Antibody Fv variants against bacterial acyl carrier protein

The target is bacterial acyl carrier protein: MDNIEQRVKKIVAEQLGVAEGDIKNESSFVNDLGADSLDTIELVMALEDEFGIEIPDEEAEKITTVQLAIDFAKSKAQG

The starting Fv, numbered sequentially along each chain, is: VH: QVQLVQSGAEVKKPGASVKVSCKASGYDFAYHAVHWVRQAPGQGLEWMGYIFPLTGNTKYNEKFRGKATMTSDTSASTAYMELSSLRSDDTAVYYCARRAHRERREAYWGQGTTVTVSS VL: DIVMTQSPSTLSASVGDRVTITCKASQDVFSYRAWYQQKPGKAPKLLISDTSNLQSGVPSRFSGSGSGTEFTLTISSLQPDDFATYFCQQVRLFGDTFGQGTKLEIK

Co-folded model of the target and the binder:
Amino acid sequence: MDNIEQRVKKIVAEQLGVAEGDIKNESSFVNDLGADSLDTIELVMALEDEFGIEIPDEEAEKITTVQLAIDFAKSKAQG
Amino acid sequence: QVQLVQSGAEVKKPGASVKVSCKASGYDFAYHAVHWVRQAPGQGLEWMGYIFPLTGNTKYNEKFRGKATMTSDTSASTAYMELSSLRSDDTAVYYCARRAHRERREAYWGQGTTVTVSS
Amino acid sequence: DIVMTQSPSTLSASVGDRVTITCKASQDVFSYRAWYQQKPGKAPKLLISDTSNLQSGVPSRFSGSGSGTEFTLTISSLQPDDFATYFCQQVRLFGDTFGQGTKLEIK
Repeated sequence: MDNIEQRVKKIVAEQLGVAEGDIKNESSFVNDLGADSLDTIELVMALEDEFGIEIPDEEAEKITTVQLAIDFAKSKAQG
Repeated sequence: QVQLVQSGAEVKKPGASVKVSCKASGYDFAYHAVHWVRQAPGQGLEWMGYIFPLTGNTKYNEKFRGKATMTSDTSASTAYMELSSLRSDDTAVYYCARRAHRERREAYWGQGTTVTVSS
Repeated sequence: DIVMTQSPSTLSASVGDRVTITCKASQDVFSYRAWYQQKPGKAPKLLISDTSNLQSGVPSRFSGSGSGTEFTLTISSLQPDDFATYFCQQVRLFGDTFGQGTKLEIK
């Protein structure tokens, strides 16, 4: 559980080119971390690969913050 | 400073296979998908699929499933694409690419590898 | 599947002309849209990212716009260096689709 948050933040840092220490759980990918739509698509792809999950397009559109990515990863790890 | 360098041109006969390499530098290779795109002579660009080097996971355009096999060697920062059972209509330039990075505003493409299939 | 239709396939124009190239998707979906320029024997070069963001080093005569199922590349005053083939791109979670290309030729 705690490792999921760290793994998500590392992926966000690498995909968006930001320092891991600059990432807050409430950070918005677009508004706070400067992601465009390609960055967001690539980020979701990296999350799918890291956690071995499949994220439908309509659910991917809702993953707009770091916390939402963490919550999604945690929910799929349980089920 | 991001650079993708591909292996050289190949001439093959029908039925053979070919393995194209794409060596990456200037970024953390494991964390960024490597995409493959083909361009037949006089034609447009066709996306073939990608590999995510950290996990080795692949996604293919269904047109190329069974034709192309994508692999990577993270220790060598190199992606590979193998084409099997070559036909003359597999003649094309094959590019590896890492998609545009917002911060740098650059798309990173290899120089292309020409594969010619002729009897 | 999403179908991308780029028009026109060939465009003949003179230096100084204003030209517009259009790309239409069959559906309005969450996606990234871009424009590439390609000259013979070269890899494609990114011109416009995310519909309208001009890439560094690309002249300001290039612009992109669009929403919904349609997006466009415009060259406001065509220069000799602009004669090339242009491709639109749409990226979705599963994969990419390129338009079939527009060859821009000198009249």

All structures and binding changes here are computed by a predictive model rather than measured.

Round 1 tries VH R102H, and the prediction is that it strengthens binding over the starting design. In CDR-H3, VH Arg102 forms a salt bridge with target Asp39 and hydrogen bonds to the backbone of target Leu16, Leu33 and Gly34. Histidine keeps the Leu16 bond, hydrogen bonds to Asp39 and sits against Leu16, Gly34 and Asp39. Nearby, VH Arg105 gains a bond to the Gly34 backbone and contact with target Asp36. The compact ring may fit this spot while leaving room for its neighbour. This variant becomes the current lead.

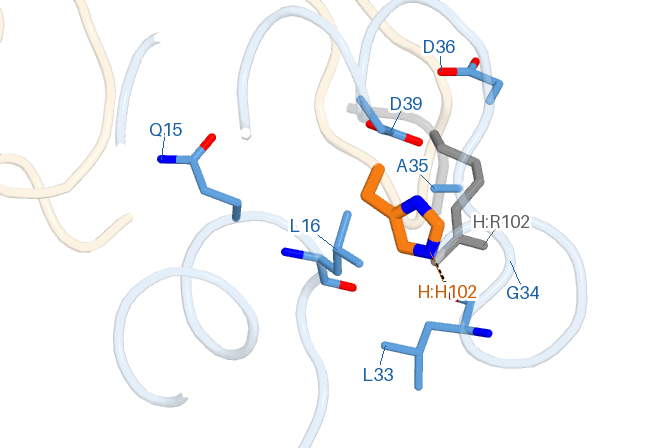
VH R102H, with the old side chain in gray, the new one in orange, and target residues including Leu16, Gly34 and Asp39 in blue. Only one of the repeated predictions is pictured each time, with dashes for its possible hydrogen bonds; the description keeps to bonds found in a majority of the models.

Round 2 is VH Y31N/R99M, by the model's reckoning a far weaker binder than the current lead. VH Tyr31 in CDR-H1 lies against target Lys10 and Glu14, while VH Arg99 in CDR-H3 touches target Leu38 and pairs with Glu42. The variant cannot be placed reliably on the target. It gives up both an aromatic surface and a positive charge, and either loss could be responsible.

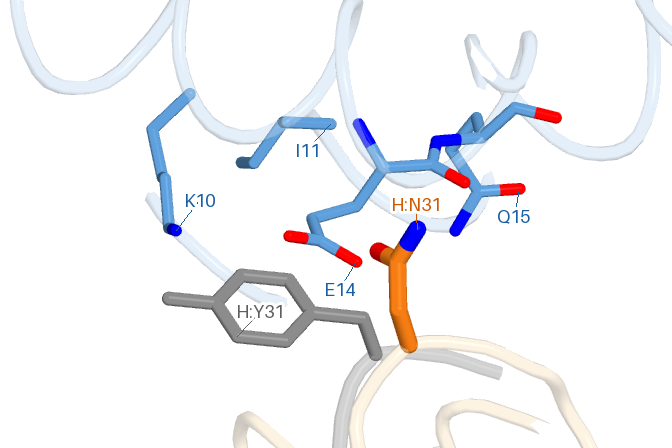
VH Y31N overlaid on the earlier pose, near target Lys10, Ile11, Glu14 and Gln15.

In round 3, the VH F52H variant's predicted engagement with the target fades sharply. VH Phe52 in CDR-H2 rests on the helical target residues Ala46 and Asp49, and with histidine the model finds no convincing complex. The smaller ring may be unable to span those two residues, though there are no new contacts to confirm it.

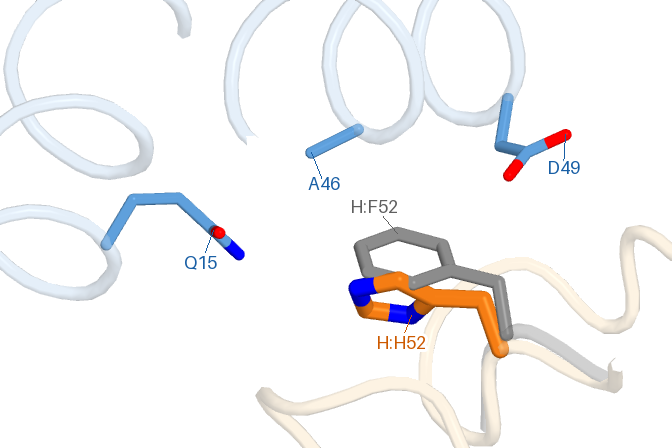
VH F52H overlaid on the earlier pose, near target Gln15, Ala46 and Asp49.

Round 4 brings VH Y50G, which greatly weakens computed affinity. VH Tyr50 in CDR-H2 covers target Met45 and hydrogen bonds to Asp49, whereas glycine makes no lasting contact. The binder shifts, VH Arg105 loses its packing and salt bridge with target Asp36, and VL Leu93 leaves target Glu48. The tyrosine therefore seems to help position the whole Fv.

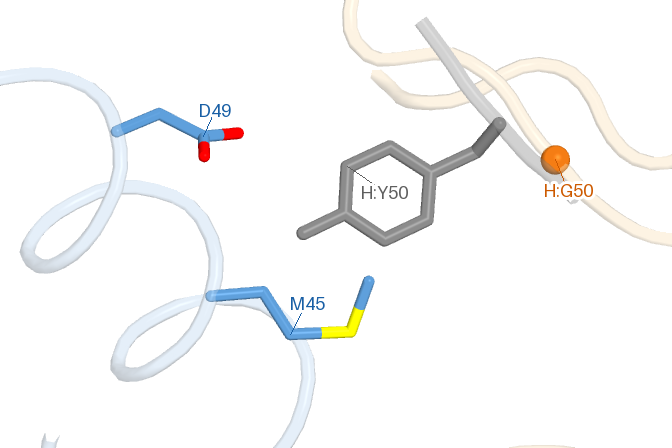
VH Y50G beside target Met45 and Asp49.

In round 5, VH H35K/VL L93E, compared with the current lead, is predicted to reduce affinity severely. VH His35 in CDR-H1 only grazes target Glu42 and Met45, while VL Leu93 in CDR-L3 nestles against target Val44, Met45 and Glu48. No dependable arrangement emerges for the variant. A glutamate is plausibly unwelcome on a partly hydrophobic patch beside Glu48, but its effect cannot be separated from the lysine's.

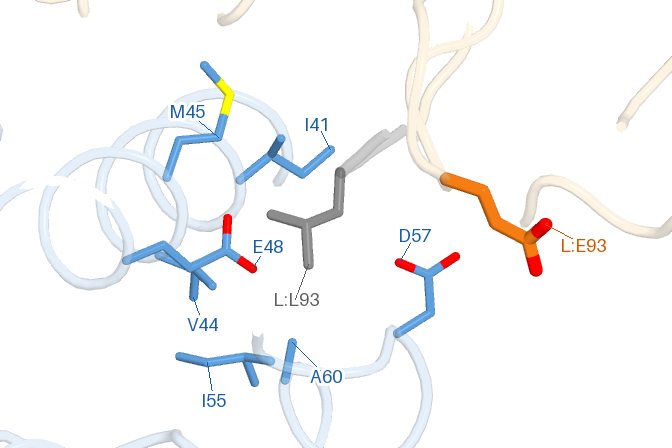
VL L93E overlaid on the earlier pose, with target residues including Val44, Met45 and Glu48.

Round 6 tries VH Y50R, and the expectation is that it weakens binding greatly. The model cannot settle on a placement for this variant. Arginine could in principle pair with target Asp49, but that apparently does not replace a tyrosine that offers both a ring to target Met45 and a hydrogen bond to Asp49.

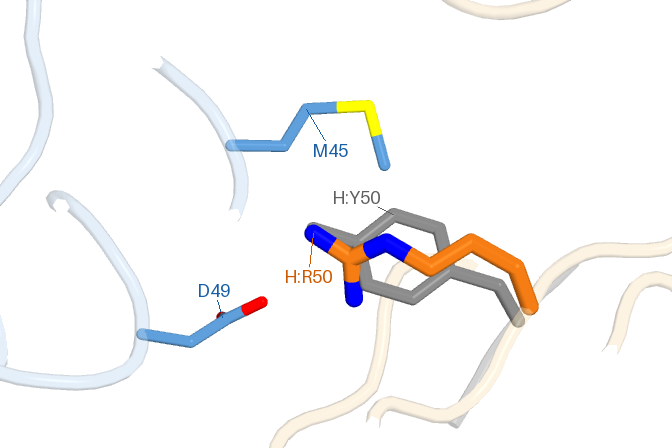
VH Y50R overlaid on the earlier pose, near target Met45 and Asp49.

Round 7 is VL L93K, which the model rates a much weaker binder than the current lead. Leucine's contacts with target Val44, Met45 and Glu48 give way to an uncertain complex. Although Glu48 offers an opposite charge, the cost of burying lysine beside valine and methionine probably outweighs any attraction.

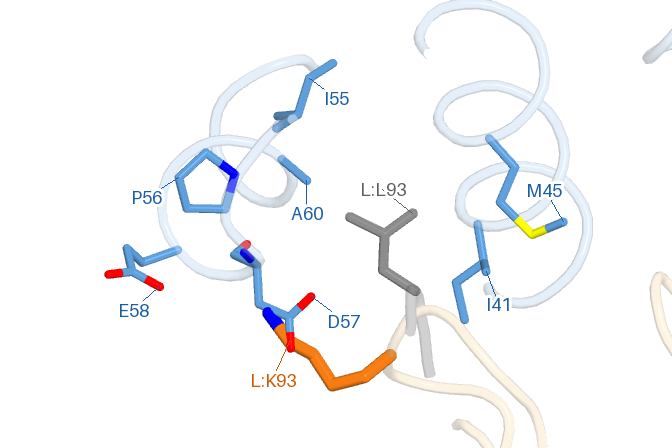
VL L93K overlaid on the earlier pose, with target residues including Ile41, Met45 and Asp57.

With VL L93R in round 8, modelled engagement falls steeply, and no trustworthy contacts can be assigned. Both positive replacements now fare poorly as single swaps. This suggests that the patch around target Val44 wants a nonpolar partner, despite the acidic residues around it.

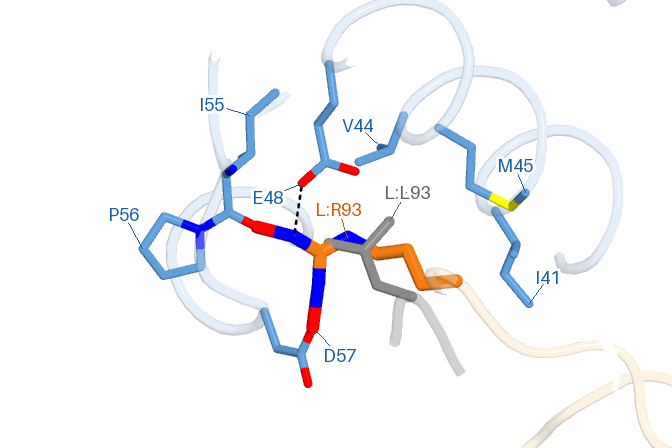
VL L93R among target residues including Val44, Met45, Glu48 and Asp57.

Round 9 brings VH R99L, which lowers predicted affinity by a wide margin and leaves the binding geometry unresolved. Leucine might still touch target Leu38, but it cannot reproduce arginine's salt bridge with target Glu42. Since this swap stands alone, it points to that charge pair as an important anchor.

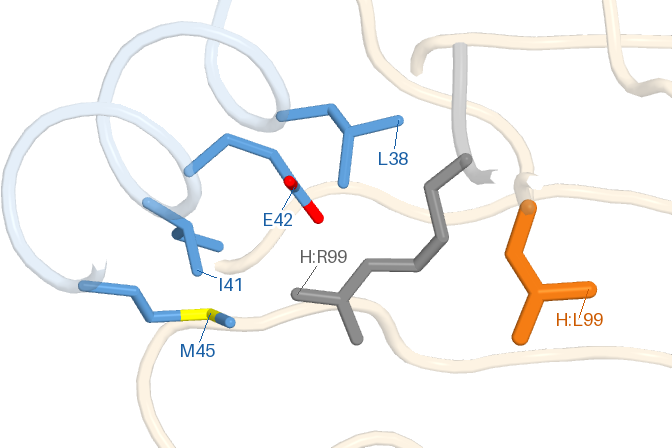
VH R99L overlaid on the earlier pose, near target Leu38, Ile41, Glu42 and Met45.

In round 10, VH Y50R/R99S is predicted to bind far more weakly than the current lead. The pair removes the ring over target Met45 and the charge facing target Glu42, and yields no reliable complex. VH Y50R is already very damaging alone, so the result says little about serine itself.

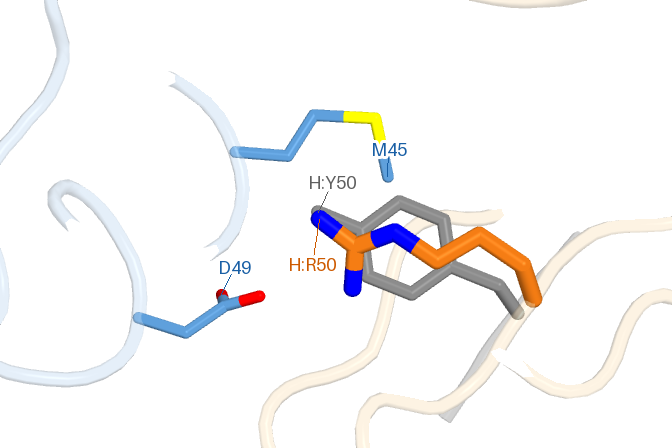
VH Y50R from the double swap, overlaid on the earlier pose near target Met45 and Asp49.

Round 11 tries VH Y50W/F52S, and the forecast is much weaker binding. The two original CDR-H2 rings cover target Met45, Ala46 and Asp49, and the variant has no well-defined placement. Tryptophan may be too bulky, serine too short, or both. The current lead still carries only VH R102H.

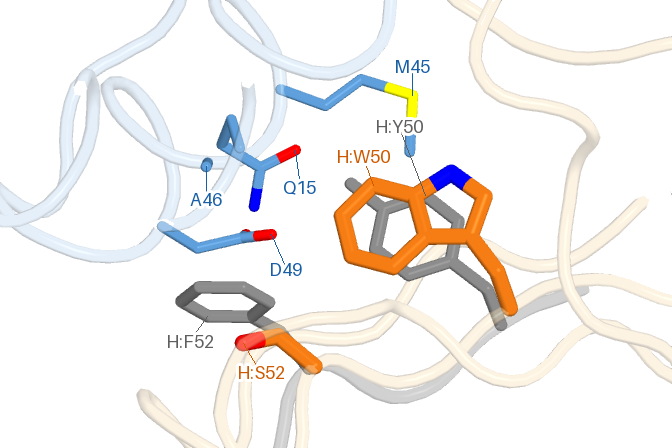
VH Y50W/F52S overlaid on the earlier pose, near target Gln15, Met45, Ala46 and Asp49.

Round 12 is VH T55Y/VL R92H, by the model's reckoning a stronger binder than the current lead. VH Thr55 in CDR-H2 hardly reaches target Asp49 and Glu50, whereas tyrosine lies against both and adds a backbone hydrogen bond with Asp49. In CDR-L3, VL residue 92 only brushes target Ile41 before and after. Elsewhere, VH Tyr31 picks up target Ile11 and VH Asn57 gains a backbone bond with Asp49, while VH Asp28 loses its packing against target Glu14 and VL Leu93 leaves target Met45 and Glu48. The tyrosine's reach is a plausible explanation, but neither swap is tested alone. Both pass into the current lead.

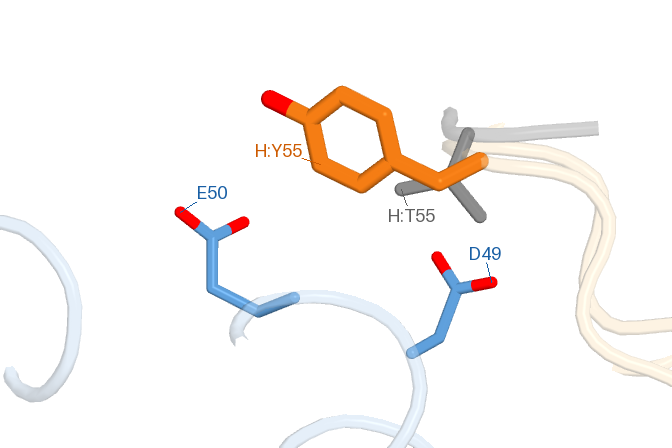
VH T55Y beside target Asp49 and Glu50.

With VL F94M in round 13, predicted engagement remains about steady. VL Phe94 in CDR-L3 leans on target Asp57, which methionine only skims, and the salt bridge from VH Lys59 to target Glu48 disappears. Those contacts appear to contribute little here. The current lead keeps phenylalanine.

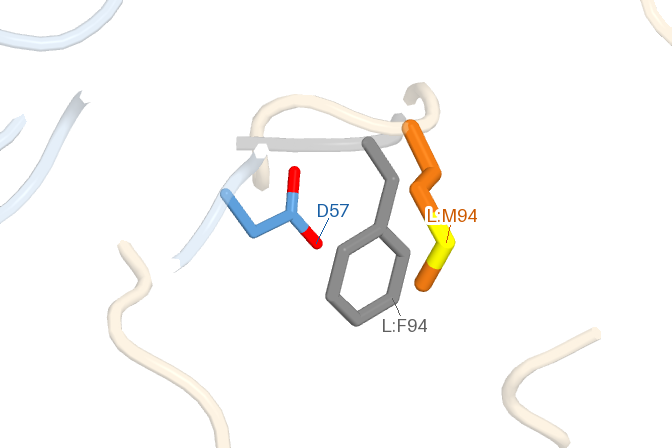
VL F94M beside target Asp57.

Round 14 brings VH A100L, which weakens computed affinity. VH Ala100 in CDR-H3 has only glancing contact with target Leu38, and leucine packs against it more fully. The contacts do not explain the decline, but they show that added hydrophobic contact need not help. Alanine stays.

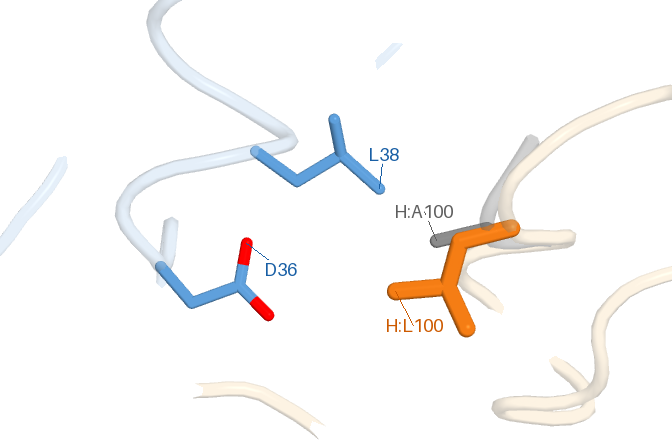
VH A100L beside target Asp36 and Leu38.

In round 15, VH F52R, compared with the current lead, is predicted to enhance affinity. Arginine preserves phenylalanine's packing against target Ala46 and Asp49 and adds a salt bridge to Asp49. Around it, VH Tyr50 regains a hydrogen bond to Asp49, VH Tyr55 trades its Asp49 contacts for a hydrogen bond to target Glu50, and VH Asn57 loses its backbone bond. Arginine seems to supply both reach and a dependable positive charge, which the shorter, mostly neutral histidine of round 3 does not. The swap joins the current lead.

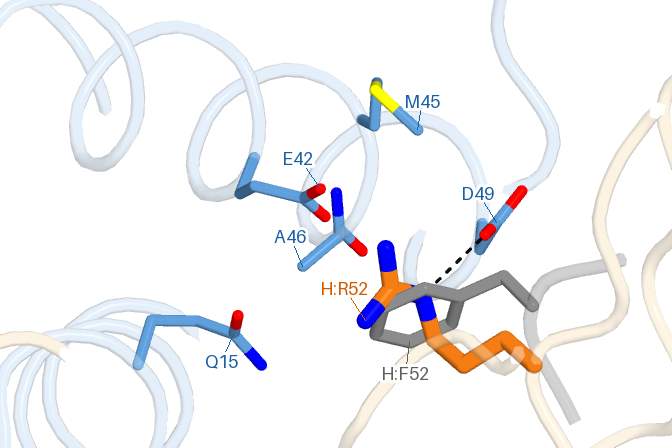
VH F52R among target Gln15, Glu42, Met45, Ala46 and Asp49.

Round 16 tries VH Y31H, and the prediction is that it weakens binding. Histidine keeps the backbone hydrogen bond with target Gln15 and the contact with target Glu14, even adding a hydrogen bond to the latter. However, it loses tyrosine's packing against target Lys10 and Ile11. Broad coverage of this helix appears to be worth more than the extra polar contact, and tyrosine stays.

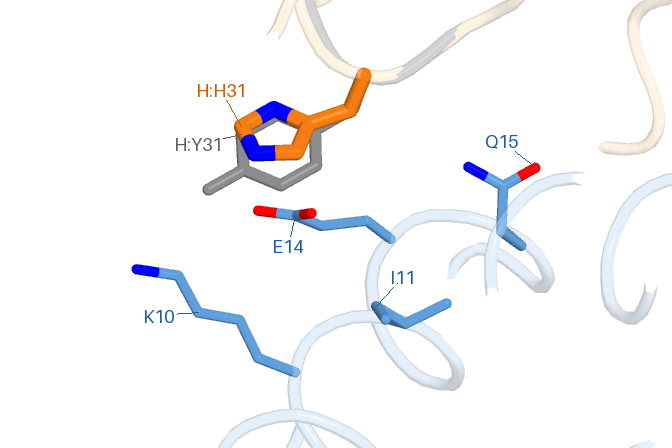
VH Y31H beside target Lys10, Ile11, Glu14 and Gln15.

Round 17 is VH R104D/VL F94L, which the model judges a weaker binder than the current lead. VH residue 104 in CDR-H3 makes no persistent target contact as arginine or aspartate, and the VL leucine loses phenylalanine's contact with target Asp57. Since loosening that contact is tolerated in round 13, reversing a charge near an acidic target may be the cost, but the swaps are not separated. Neither is kept.

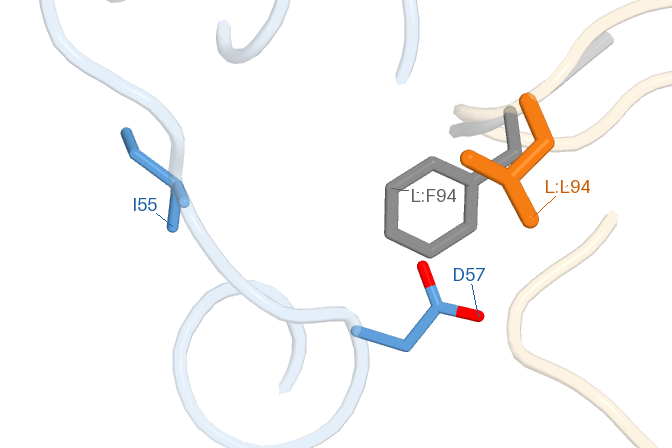
VL F94L beside target Ile55 and Asp57.

With VH R99G/VL F30I in round 18, modelled engagement drops sharply. Glycine loses both the contact with target Leu38 and the salt bridge to Glu42. In CDR-L1, VL Phe30 spans target Thr40, Ile41 and Glu61, while isoleucine reaches only Glu61. The outcome matches every other variant lacking VH Arg99, though the lost ring may contribute too.

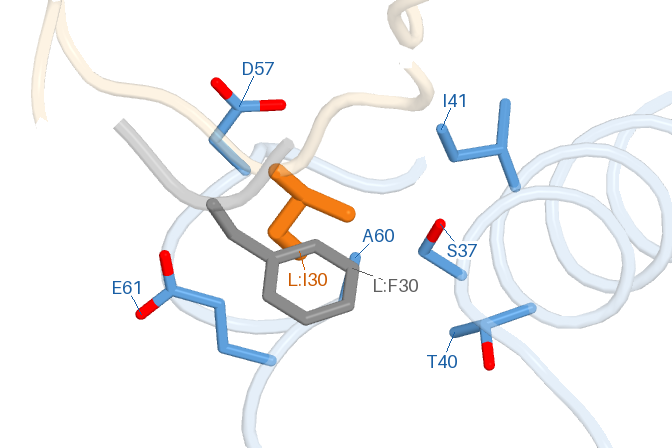
VL F30I among target residues including Thr40, Ile41 and Glu61.

The best design overall is the lead from round 15, carrying VH F52R/T55Y/R102H and VL R92H. It is predicted to bind far better than the start, with a confidently modelled interface. Its sequence is: VH: QVQLVQSGAEVKKPGASVKVSCKASGYDFAYHAVHWVRQAPGQGLEWMGYIRPLYGNTKYNEKFRGKATMTSDTSASTAYMELSSLRSDDTAVYYCARRAHHERREAYWGQGTTVTVSS VL: DIVMTQSPSTLSASVGDRVTITCKASQDVFSYRAWYQQKPGKAPKLLISDTSNLQSGVPSRFSGSGSGTEFTLTISSLQPDDFATYFCQQVHLFGDTFGQGTKLEIK

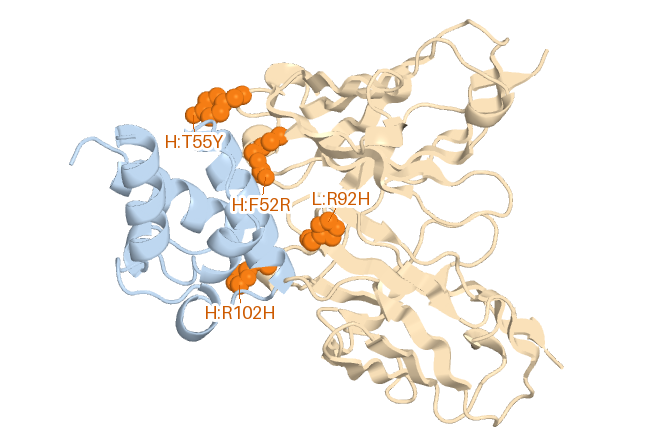
The whole final complex, with the target in pale blue, the binder in pale orange and the side chains that differ from the start as orange spheres.

Against this target, the predictions favor positive charges placed directly opposite particular acidic residues: VH Arg99 at target Glu42, VH Arg52 at target Asp49, and VH Arg105 at target Asp36 and Asp39. At VH 102, they prefer a compact, hydrogen-bonding histidine to arginine. They also favor tyrosine at VH 50, over target Met45 and Asp49, and at VH 31, across target Lys10, Ile11 and Glu14, along with a nonpolar VL Leu93 against target Val44. VH Tyr55 at target Glu50 and VL Phe30 at target Thr40 and Ile41 look useful, though the evidence comes only from paired swaps.

The predictions argue against removing VH Arg99, replacing VH Tyr50, putting shorter side chains at VH 31 or 52, enlarging VH Ala100 to leucine, or placing a charge at VL 93. Although the target is acidic, added positive charge is favored in these rounds only where the side chain also preserves the packing already there.